The starting design was a 90-residue minibinder modelled against the gluconate utilization system Gnt-I transcriptional repressor from Gammaproteobacteria, possibly a single domain of that protein. No experiments stand behind the structures or binding outcomes described here; all are computed predictions.

Target sequence: MIEVAGIPVVELMDSRSPCLDIAVGFDNFEAARQMTAAIIARGHRHVAYLGARLDERTIIKQKGYEQAMLDAGMTPYSVMVEQSSSYSSGIELMRQARREYPQLDGIFCTNDDLAVGAAFECQRLGLKIPDDMAIAGFHGHDIGQVMEPRLASVLTPRERMGRIGAERLLARIRGEAITPKMLDLGFTLSPGGINLN

Starting binder sequence: GDPLERSVFVAALFAAERLANDDDDFDGDRKIRLAVFPRPAEDIEVDRPGRFQYRNDDYSLDETPFDDNALLLRFRDRDGQEFAGIIEFV

In silico complex, binder last:
């Protein structure tokens, strides 16, 4: 729809894949790779990826997770559903992952909704986070930052990204050349209940 | 700033809020494309009735589903100037 209109457009949330016009985002592959590597560095050796919806960014994050696992000589394992993320789907994905992979001691989730759901399932079972099961999500939603133990997550600069995206889109509408076309704002790893030294 | 600048800024902040929202249809895992039409919103037709999504002393924002993966945004500032934007999820 927007593509055929031929008007200026800004894409948000990804700075590495090709874009229609201009983009403001971050490196989803590298964020997922680094968070998975942090779980592994803590000593967890049986780490799975939990995903929902097969959109482009979820697949890119899966690839980052897989790279960290391969770099560490470990076998990747993913559990995916076609529905959107929710706390409920996080619970179900956690249950499925534990049934299929009983040695599981860590998970990286495509987002905080799945991670919060997985954490609730672990708490119901009396599993300690992170010692029995390391859990990390993505985006840094407030619920994860106030829960106990605090959820490990990739903090994404959503407000800055929207503000800078608007400024660049406006400049583009006014006929200004935008350089670089794809702007990377980075990300931060929040350790939650794990130490990411 | 001018009404177009304010409209683009509000649309971008709304897009950022949708990225953070727990809404099943528009969670933060998809890319977002944002465009703002440089003409008044009255020139833009929609197939569905609009809904007010947000309002304060300075502006109101209305969100209307445009199709399965897109939202039409209408911004009205306190001076009554309207602009429209599209958020597309990819």
């Amino acid at each position: 729809m927007i593509e055929v209109a031929g008007i200026p457009v800004v894409e948000l949330m990804d700075s590495r894949s090709p874009c229609l016009d201009i983009a403001v985002g971050f490196d989803n592959f590298e964020a997922a790779r680094q968070m998975t590597a942090a779980i592994i560095a803590r000593g967890h050796r049986h780490v799975a990826y939990l995903g929902a919806r097969l959109d482009e960014r979820t697949i890119i994050k899966q690839k980052g997770y897989e790279q960290a696992m391969l770099d560490a000589g470990m076998t990747p394992y993913s559990v995916m559903v076609e529905q959107s993320s929710s706390y409920s789907s996080g619970i179900e994905l956690m249950r499925q992952a534990r049934r299929e992979y009983p040695q599981l001691d860590g998970i990286f989730c495509t987002n905080d909704d799945l991670a919060v759901g997985a954490a609730f399932e672990c708490q119901r079972l009396g599993l300690k986070i992170p010692d029995d099961m390391a859990i990390a999500g993505f985006h840094g939603h407030d619920i994860g930052q106030v829960m106990e133990p605090r959820l490990a997550s990739v903090l994404t600069p959503r407000e800055r990204m929207g503000r800078i995206g608007a400024e660049r889109l406006l400049a583009r509408i006014r006929g200004e050349a935008i350089t670089p076309k794809m702007l990377d704002l980075g990300f931060t790893l929040s350790p939650g209940g794990i130490n990411l030294n | 700033g001018d009404p177009l600048e304010r409209s683009v800024f509000v649309a971008a902040l709304f897009a950022a809020e949708r990225l953070a929202n727990d809404d099943d249809d528009f969670d933060g895992d998809r890319k977002i494309r944002l465009a703002v039409f440089p003409r008044p919103a009255e020139d833009i037709e929609v197939d569905r009735p609009g809904r007010f999504q947000y309002r304060n002393d300075d502006y109101s924002l209305d969100e209307t589903p445009f199709d399965d993966n897109a939202l039409l945004l209408r911004f009205r500032d306190r001076d009554g100037q309207e602009f429209a934007g599209i958020i597309e999820f990819v």

The binder laid its first strand alongside a target strand, with Ile32 and Leu34 making backbone hydrogen bonds to the target's Leu12 and Val10. On that same binder strand, Lys31 and Arg33 formed salt bridges with target Glu11. The binder's preceding loop, Asp27 to Arg30, sat in a polar region around the target's Arg53, Arg57, Lys61 and His139. Its first helix rested on the target's Ala166, Leu169 and Leu170, and its last strand met the target's N-terminus.

## Mutant 1: Val8 to Leu, Arg33 to Lys

Changing Val8 to Leu and Arg33 to Lys is worth a look, because it was predicted to impair binding relative to the starting design. Val8 had nestled against the target's Leu169 and Leu170, while Arg33 lay across target Val9 and Leu20 and paired with Glu11. The mutant could not be placed reliably, so its contacts are unknown. Leucine may have crowded the helix, or lysine may have replaced arginine's broad guanidinium group poorly. Neither edit was kept.

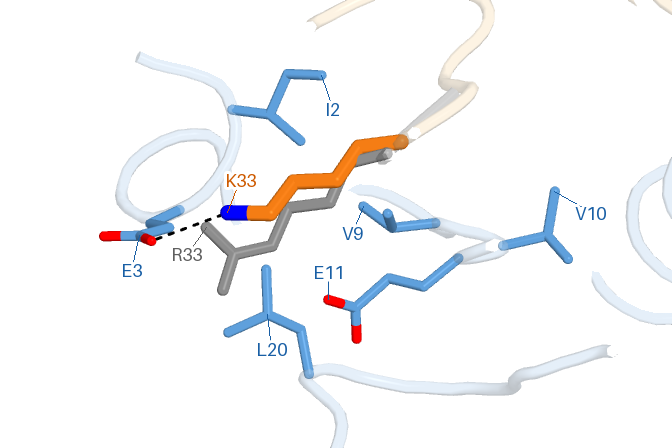
Arg33 to Lys, with the old side chain in gray, the new in orange, and target residues including Val9, Glu11 and Leu20 in blue. Only one of the repeated predictions is pictured each time, with dashes for its possible hydrogen bonds; a bond that most other predictions lack is treated as absent in the text.

## Mutant 2: Leu34 to Asn

Owing to the edit of Leu34 to Asn, the modelled complex weakened greatly. Besides pairing with the backbone of target Val10, the leucine had pressed its side chain against the target's Val10 and Leu169. No dependable pose emerged for the mutant. A polar amide was probably costly to bury between these hydrophobic residues, and the leucine stayed.

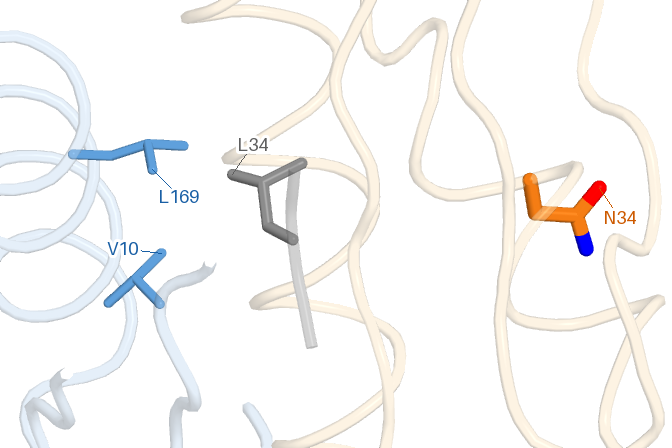
Leu34 to Asn beside target Val10 and Leu169, with the mutant superimposed on the earlier pose.

## Mutant 3: Gly28 to Tyr, Glu88 to Gln

After Gly28 to Tyr and Glu88 to Gln, the binder was expected to bind about as before. Tyr28 preserved the backbone hydrogen bonds to the target's Arg57 and His139 and added a contact with its His141. Gln88 stayed against target Ile2 but lost the hydrogen bond to the backbone of target Met1. With other contacts shifting too, gains and losses may have cancelled, or each may have mattered little. The starting design remained the best so far.

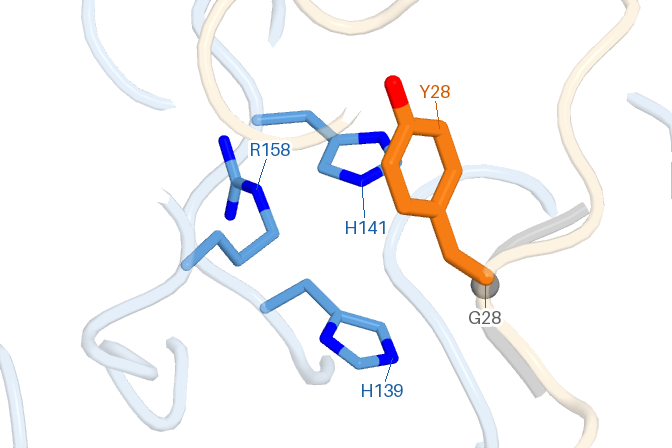
Gly28 to Tyr with the target's His139, His141 and Arg158.

## Mutant 4: Asp2 to Lys, Ala20 to Gly

Asp2 to Lys with Ala20 to Gly deserves a look, because it left predicted binding essentially unmoved. Asp2 had only grazed target Arg174, and the lysine found no lasting partner. Binder position 20 brushed target Arg158 as either alanine or glycine. Apparently neither original side chain had much to lose, and the edits were not carried forward.

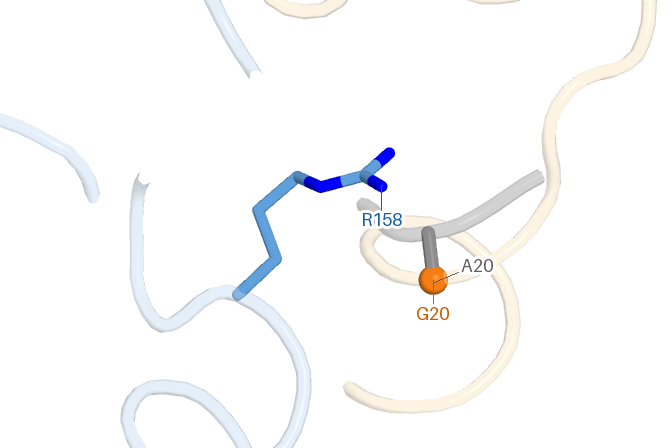
Ala20 to Gly near target Arg158, with the old binder superimposed on the new pose.

## Mutant 5: Ile86 to Val, Glu88 to Val

As a result of Ile86 to Val and Glu88 to Val, the complex was predicted to weaken. The original pair had covered the target's Met1 and Ile2, with Glu88 hydrogen bonding to the Met1 backbone. The mutant's placement was uncertain, but valine is shorter than either residue and has no polar group, so it plausibly held the N-terminus less well. Both edits were dropped.

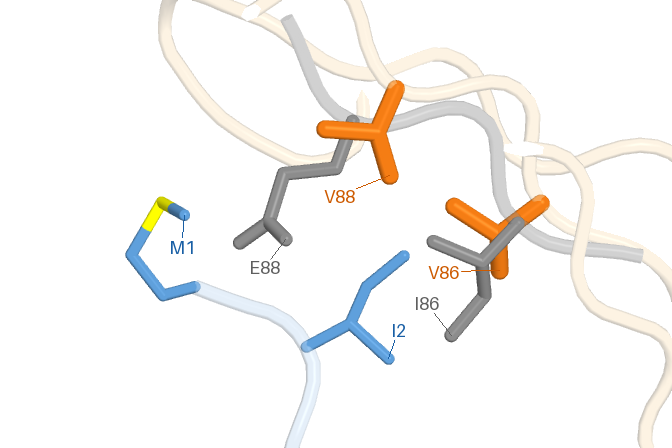
Ile86 to Val and Glu88 to Val with the target's Met1 and Ile2.

## Mutant 6: Ala15 to Leu, Ala20 to Glu

After Ala15 to Leu and Ala20 to Glu, the binder was predicted to bind more tightly. Ala15 had lacked a steady partner, whereas leucine reached target Leu12. Glu20 turned a glancing approach to target Arg158 into a salt bridge. The binder's Ala16 and Ile32 also picked up contacts with the target's Glu159 and Met13, respectively. Each longer side chain suited its neighbour, one hydrophobic and one charged, though their contributions cannot be separated. This became the best design so far.

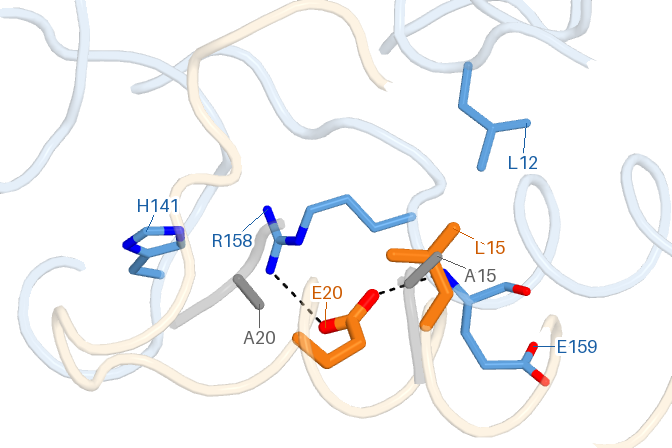
Ala15 to Leu and Ala20 to Glu with the target's Leu12, His141, Arg158 and Glu159.

## Mutant 7: Arg33 to Lys, Glu88 to Trp

Arg33 to Lys with Glu88 to Trp merits attention, because it severely impaired computed binding compared with the best design so far. Arg33 had combined its salt bridge to target Glu11 with packing against target Val9 and Leu20, and Glu88 had hydrogen bonded to the backbone of the target's Met1 and Ile2. Without a trustworthy pose, the cause stayed open. Both mutants carrying Lys33 fared worse, which casts suspicion on it, but the bulky tryptophan could also have been responsible. Neither edit was retained.

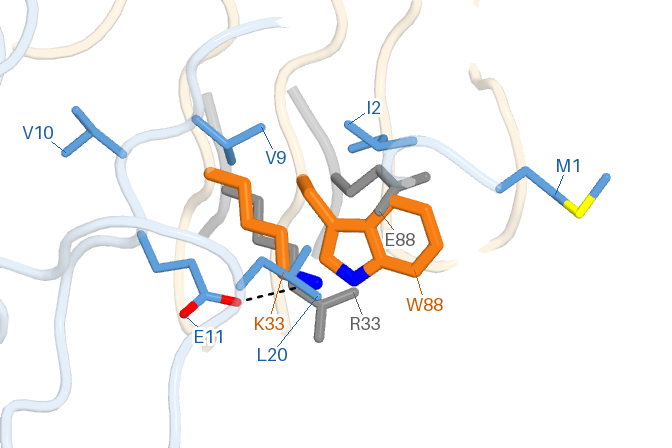
Arg33 to Lys and Glu88 to Trp with target residues including Met1, Ile2, Val9, Glu11 and Leu20.

## Mutant 8: Ala12 to Gly, Ala16 to Ser

Owing to Ala12 to Gly and Ala16 to Ser, the modelled complex strengthened. Ala12 had leaned on target Ala166, while glycine only skimmed that residue and the target's Gly162 and Arg163. Ser16 kept the contact with target Glu159 and added hydrogen bonds to the target backbone at Glu159 and Arg163. The hydroxyl may explain the gain, and removing the methyl at position 12 may have let the helices settle together. Both edits went into the best design so far.

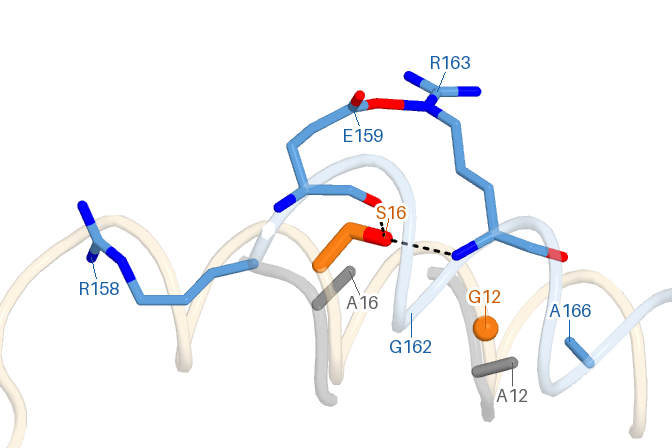
Ala12 to Gly and Ala16 to Ser with target residues including Glu159, Gly162, Arg163 and Ala166.

## Mutant 9: Gly28 to Pro

Following Gly28 to Pro, the binder was expected to bind more loosely. Proline touched target His139 but gave up glycine's backbone hydrogen bonds to that residue and target Arg57. Elsewhere, binder Asp2 gained a salt bridge to target Arg174, while contacts with the target's Leu169 and Asp55 were lost. Since tyrosine had been accommodated here, the likely trouble was proline's missing amide hydrogen and restricted backbone rather than its size. Glycine stayed.

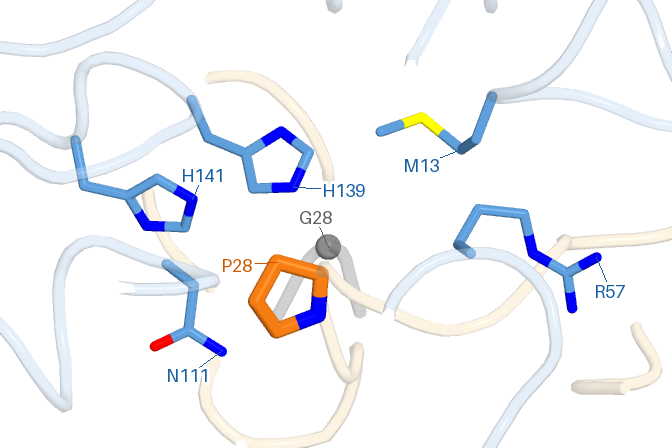
Gly28 to Pro with target residues including Arg57, Asn111 and His139.

## Mutant 10: Phe37 to Ala

Phe37 to Ala is worth examining, because it improved predicted binding. The phenylalanine, in a binder loop, had rested against target Ile7, and alanine made no persistent contact in its place. The contacts do not explain the gain. The edit was carried forward into the best design so far.

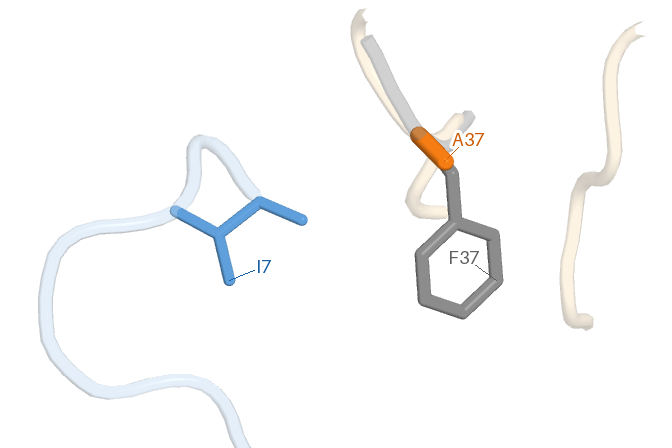
Phe37 to Ala with the target's Ile7.

## Mutant 11: Leu19 to Met, Arg30 to Asp

With Leu19 changed to Met and Arg30 to Asp, the computed complex weakened sharply. In the binder's helix, Met19 kept leucine's contacts with target Arg158 and also reached the target's Leu12 and Met13. In the loop, Arg30 had lain against the target's Arg53 and Asp55, and aspartate replaced the like-charge pairing with a salt bridge to Arg53. These changes looked attractive locally, but amid other gains the binder's Glu20 and Gly28 lost backbone hydrogen bonds to target Arg158 and Arg57, and its Lys31 lost a salt bridge to target Glu56. Those losses may have dominated, and both edits were discarded.

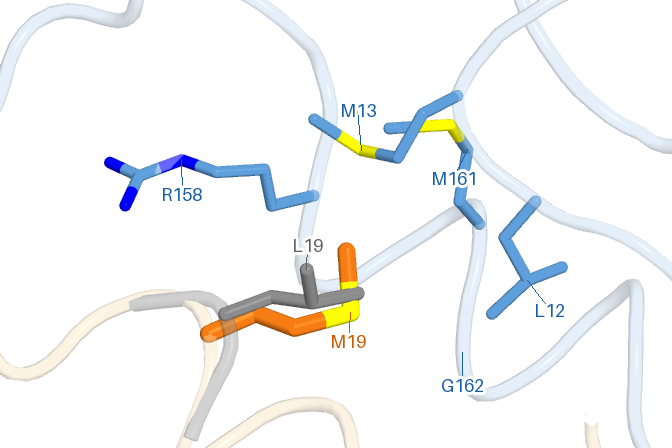
Leu19 to Met with target residues including Leu12, Met13 and Arg158.

## Mutant 12: Gly28 to Pro, Glu88 to Arg

After Gly28 to Pro and Glu88 to Arg, the binder was predicted to bind far more loosely. It had no well-defined position on the target. Proline alone had already cost the loop its hydrogen bonds from position 28 to target Arg57 and His139. The larger drop here suggests that arginine also fitted poorly where Glu88 had met the target's Met1 and Ile2. The best design so far was unchanged.

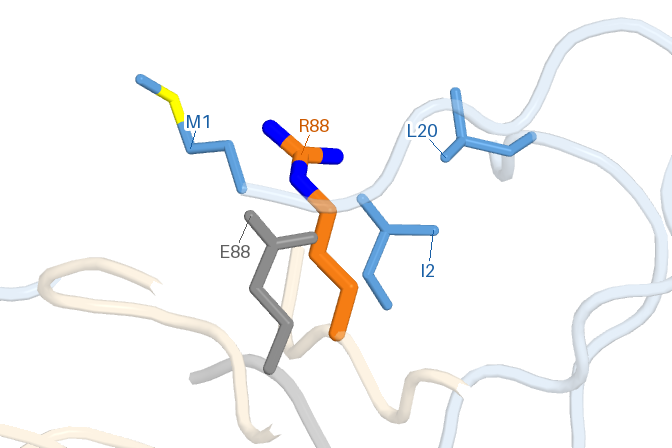
Glu88 to Arg near target Met1, Ile2 and Leu20, with the mutant superimposed on the earlier pose.

## Mutant 13: Arg30 to Asp

Arg30 to Asp on its own repays a look, because it greatly impaired predicted binding. The mutant could not be positioned with confidence, but this edit was evidently enough to cause a drop like that of mutant 11. Arginine's packing against the target's Arg53 and Asp55 may have outweighed any repulsion from Arg53. Aspartate would also add negative charge near target Asp55 and the binder's own Asp27 and Asp29. Arginine was kept.

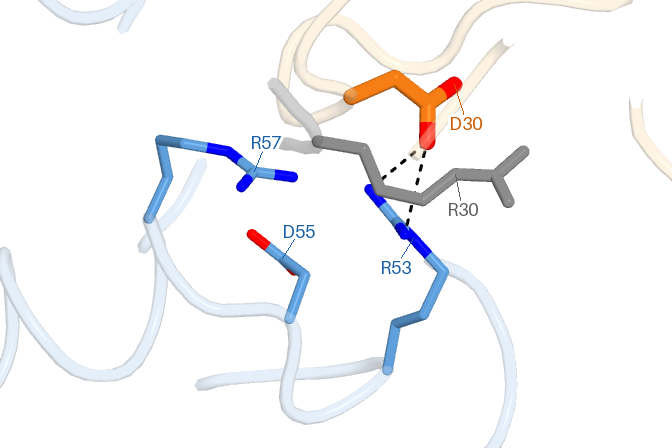
Arg30 to Asp with the target's Arg53, Asp55 and Arg57.

## Mutant 14: Leu19 to Met, Phe26 to Tyr

Owing to Leu19 to Met and Phe26 to Tyr, the modelled complex became much weaker. Met19 still held target Arg158 and added the target's Leu12 and Met161. Phe26, in the binder's loop, had made no stable contact, and tyrosine scarcely reached target Met13. The loop gained hydrogen bonds to the target's Ser85 and His139, but binder Glu20 again lost its backbone bond to target Arg158, and binder Ile32 came away from target Met13. Either edit could have disturbed the fit, and neither was kept.

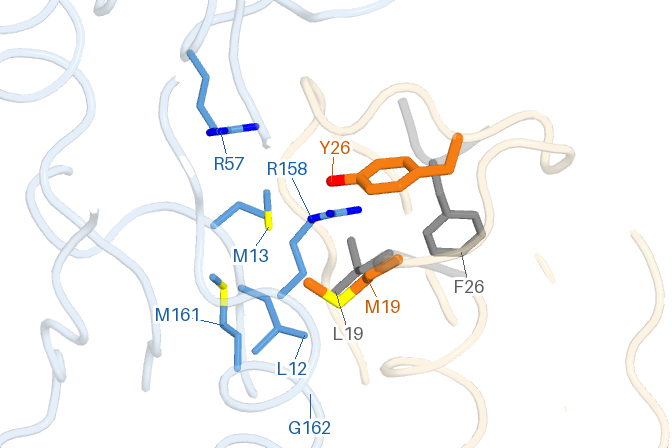
Leu19 to Met and Phe26 to Tyr with target residues including Leu12, Met13, Arg158 and Met161.

## Mutant 15: Leu19 to Met, Asp62 to Ser

After Leu19 to Met and Asp62 to Ser, the binder was expected to bind less tightly. Position 62, on the binder's third strand, had no consistent target contact before or after. Methionine retained the contacts with target Arg158 and added the target's Leu12, Met13 and Met161, so the contacts offer no clear reason for the decline. Met19 was never tested alone, but every mutant carrying it did worse, perhaps because its flexible side chain cost more to order than the packing repaid. These edits were also left behind.

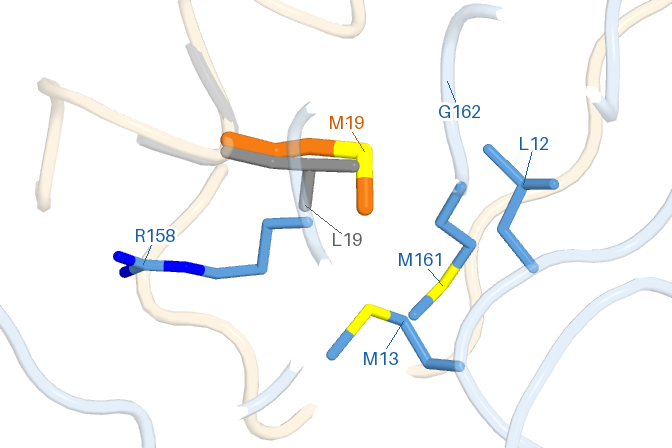
Leu19 to Met with the target's Leu12, Met13, Arg158, Met161 and Gly162.

## The final design

The best design overall was mutant 10, which carried Ala12 to Gly, Ala15 to Leu, Ala16 to Ser, Ala20 to Glu and Phe37 to Ala. Its predicted binding was far better than that of the start, although confidence in the modelled interface was only moderate.

Final binder sequence: GDPLERSVFVAGLFLSERLENDDDDFDGDRKIRLAVAPRPAEDIEVDRPGRFQYRNDDYSLDETPFDDNALLLRFRDRDGQEFAGIIEFV

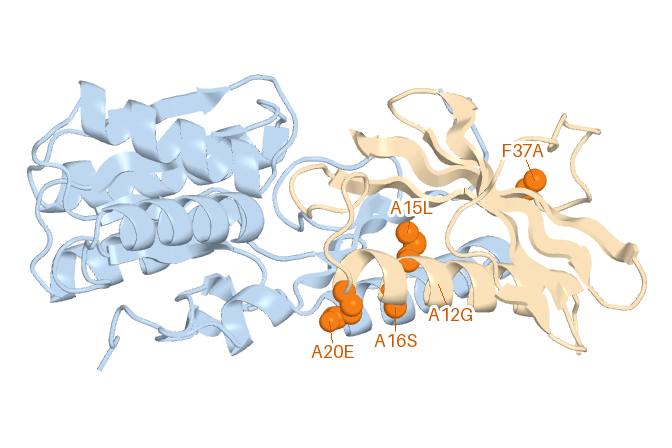
The final complex, with the target in pale blue, the binder in pale orange, and side chains that differ from the start as orange spheres.

## What this target wants from a binder

The predictions favor a binder strand that pairs with the target backbone at Val10 and Leu12. That strand should offer a hydrophobic Leu34 to target Val10 and Leu169, with basic Lys31 and Arg33 facing target Glu11. In the preceding loop, the models favor a long Arg30 and a residue 28 whose backbone can hydrogen bond to target Arg57 and His139.

Along the binder's helix, they favor small Gly12 together with hydrogen-bonding Ser16, and hydrophobic Leu15 together with acidic Glu20 opposite target Arg158. These were tested only as pairs, and Leu15's contact was not evident in the final model. Binder position 37 did better with alanine than phenylalanine, while Ile86 and Glu88 were never bettered against the target's N-terminus.

The predictions argue directly against Asn34, Pro28 and Asp30 in the binder. From combined edits only, they also caution against Met19, Lys33, Val86, and valine, tryptophan or arginine at position 88. An added contact or a neater charge pairing did not by itself mean better predicted binding, so each is best weighed against the packing and backbone hydrogen bonds it might disturb.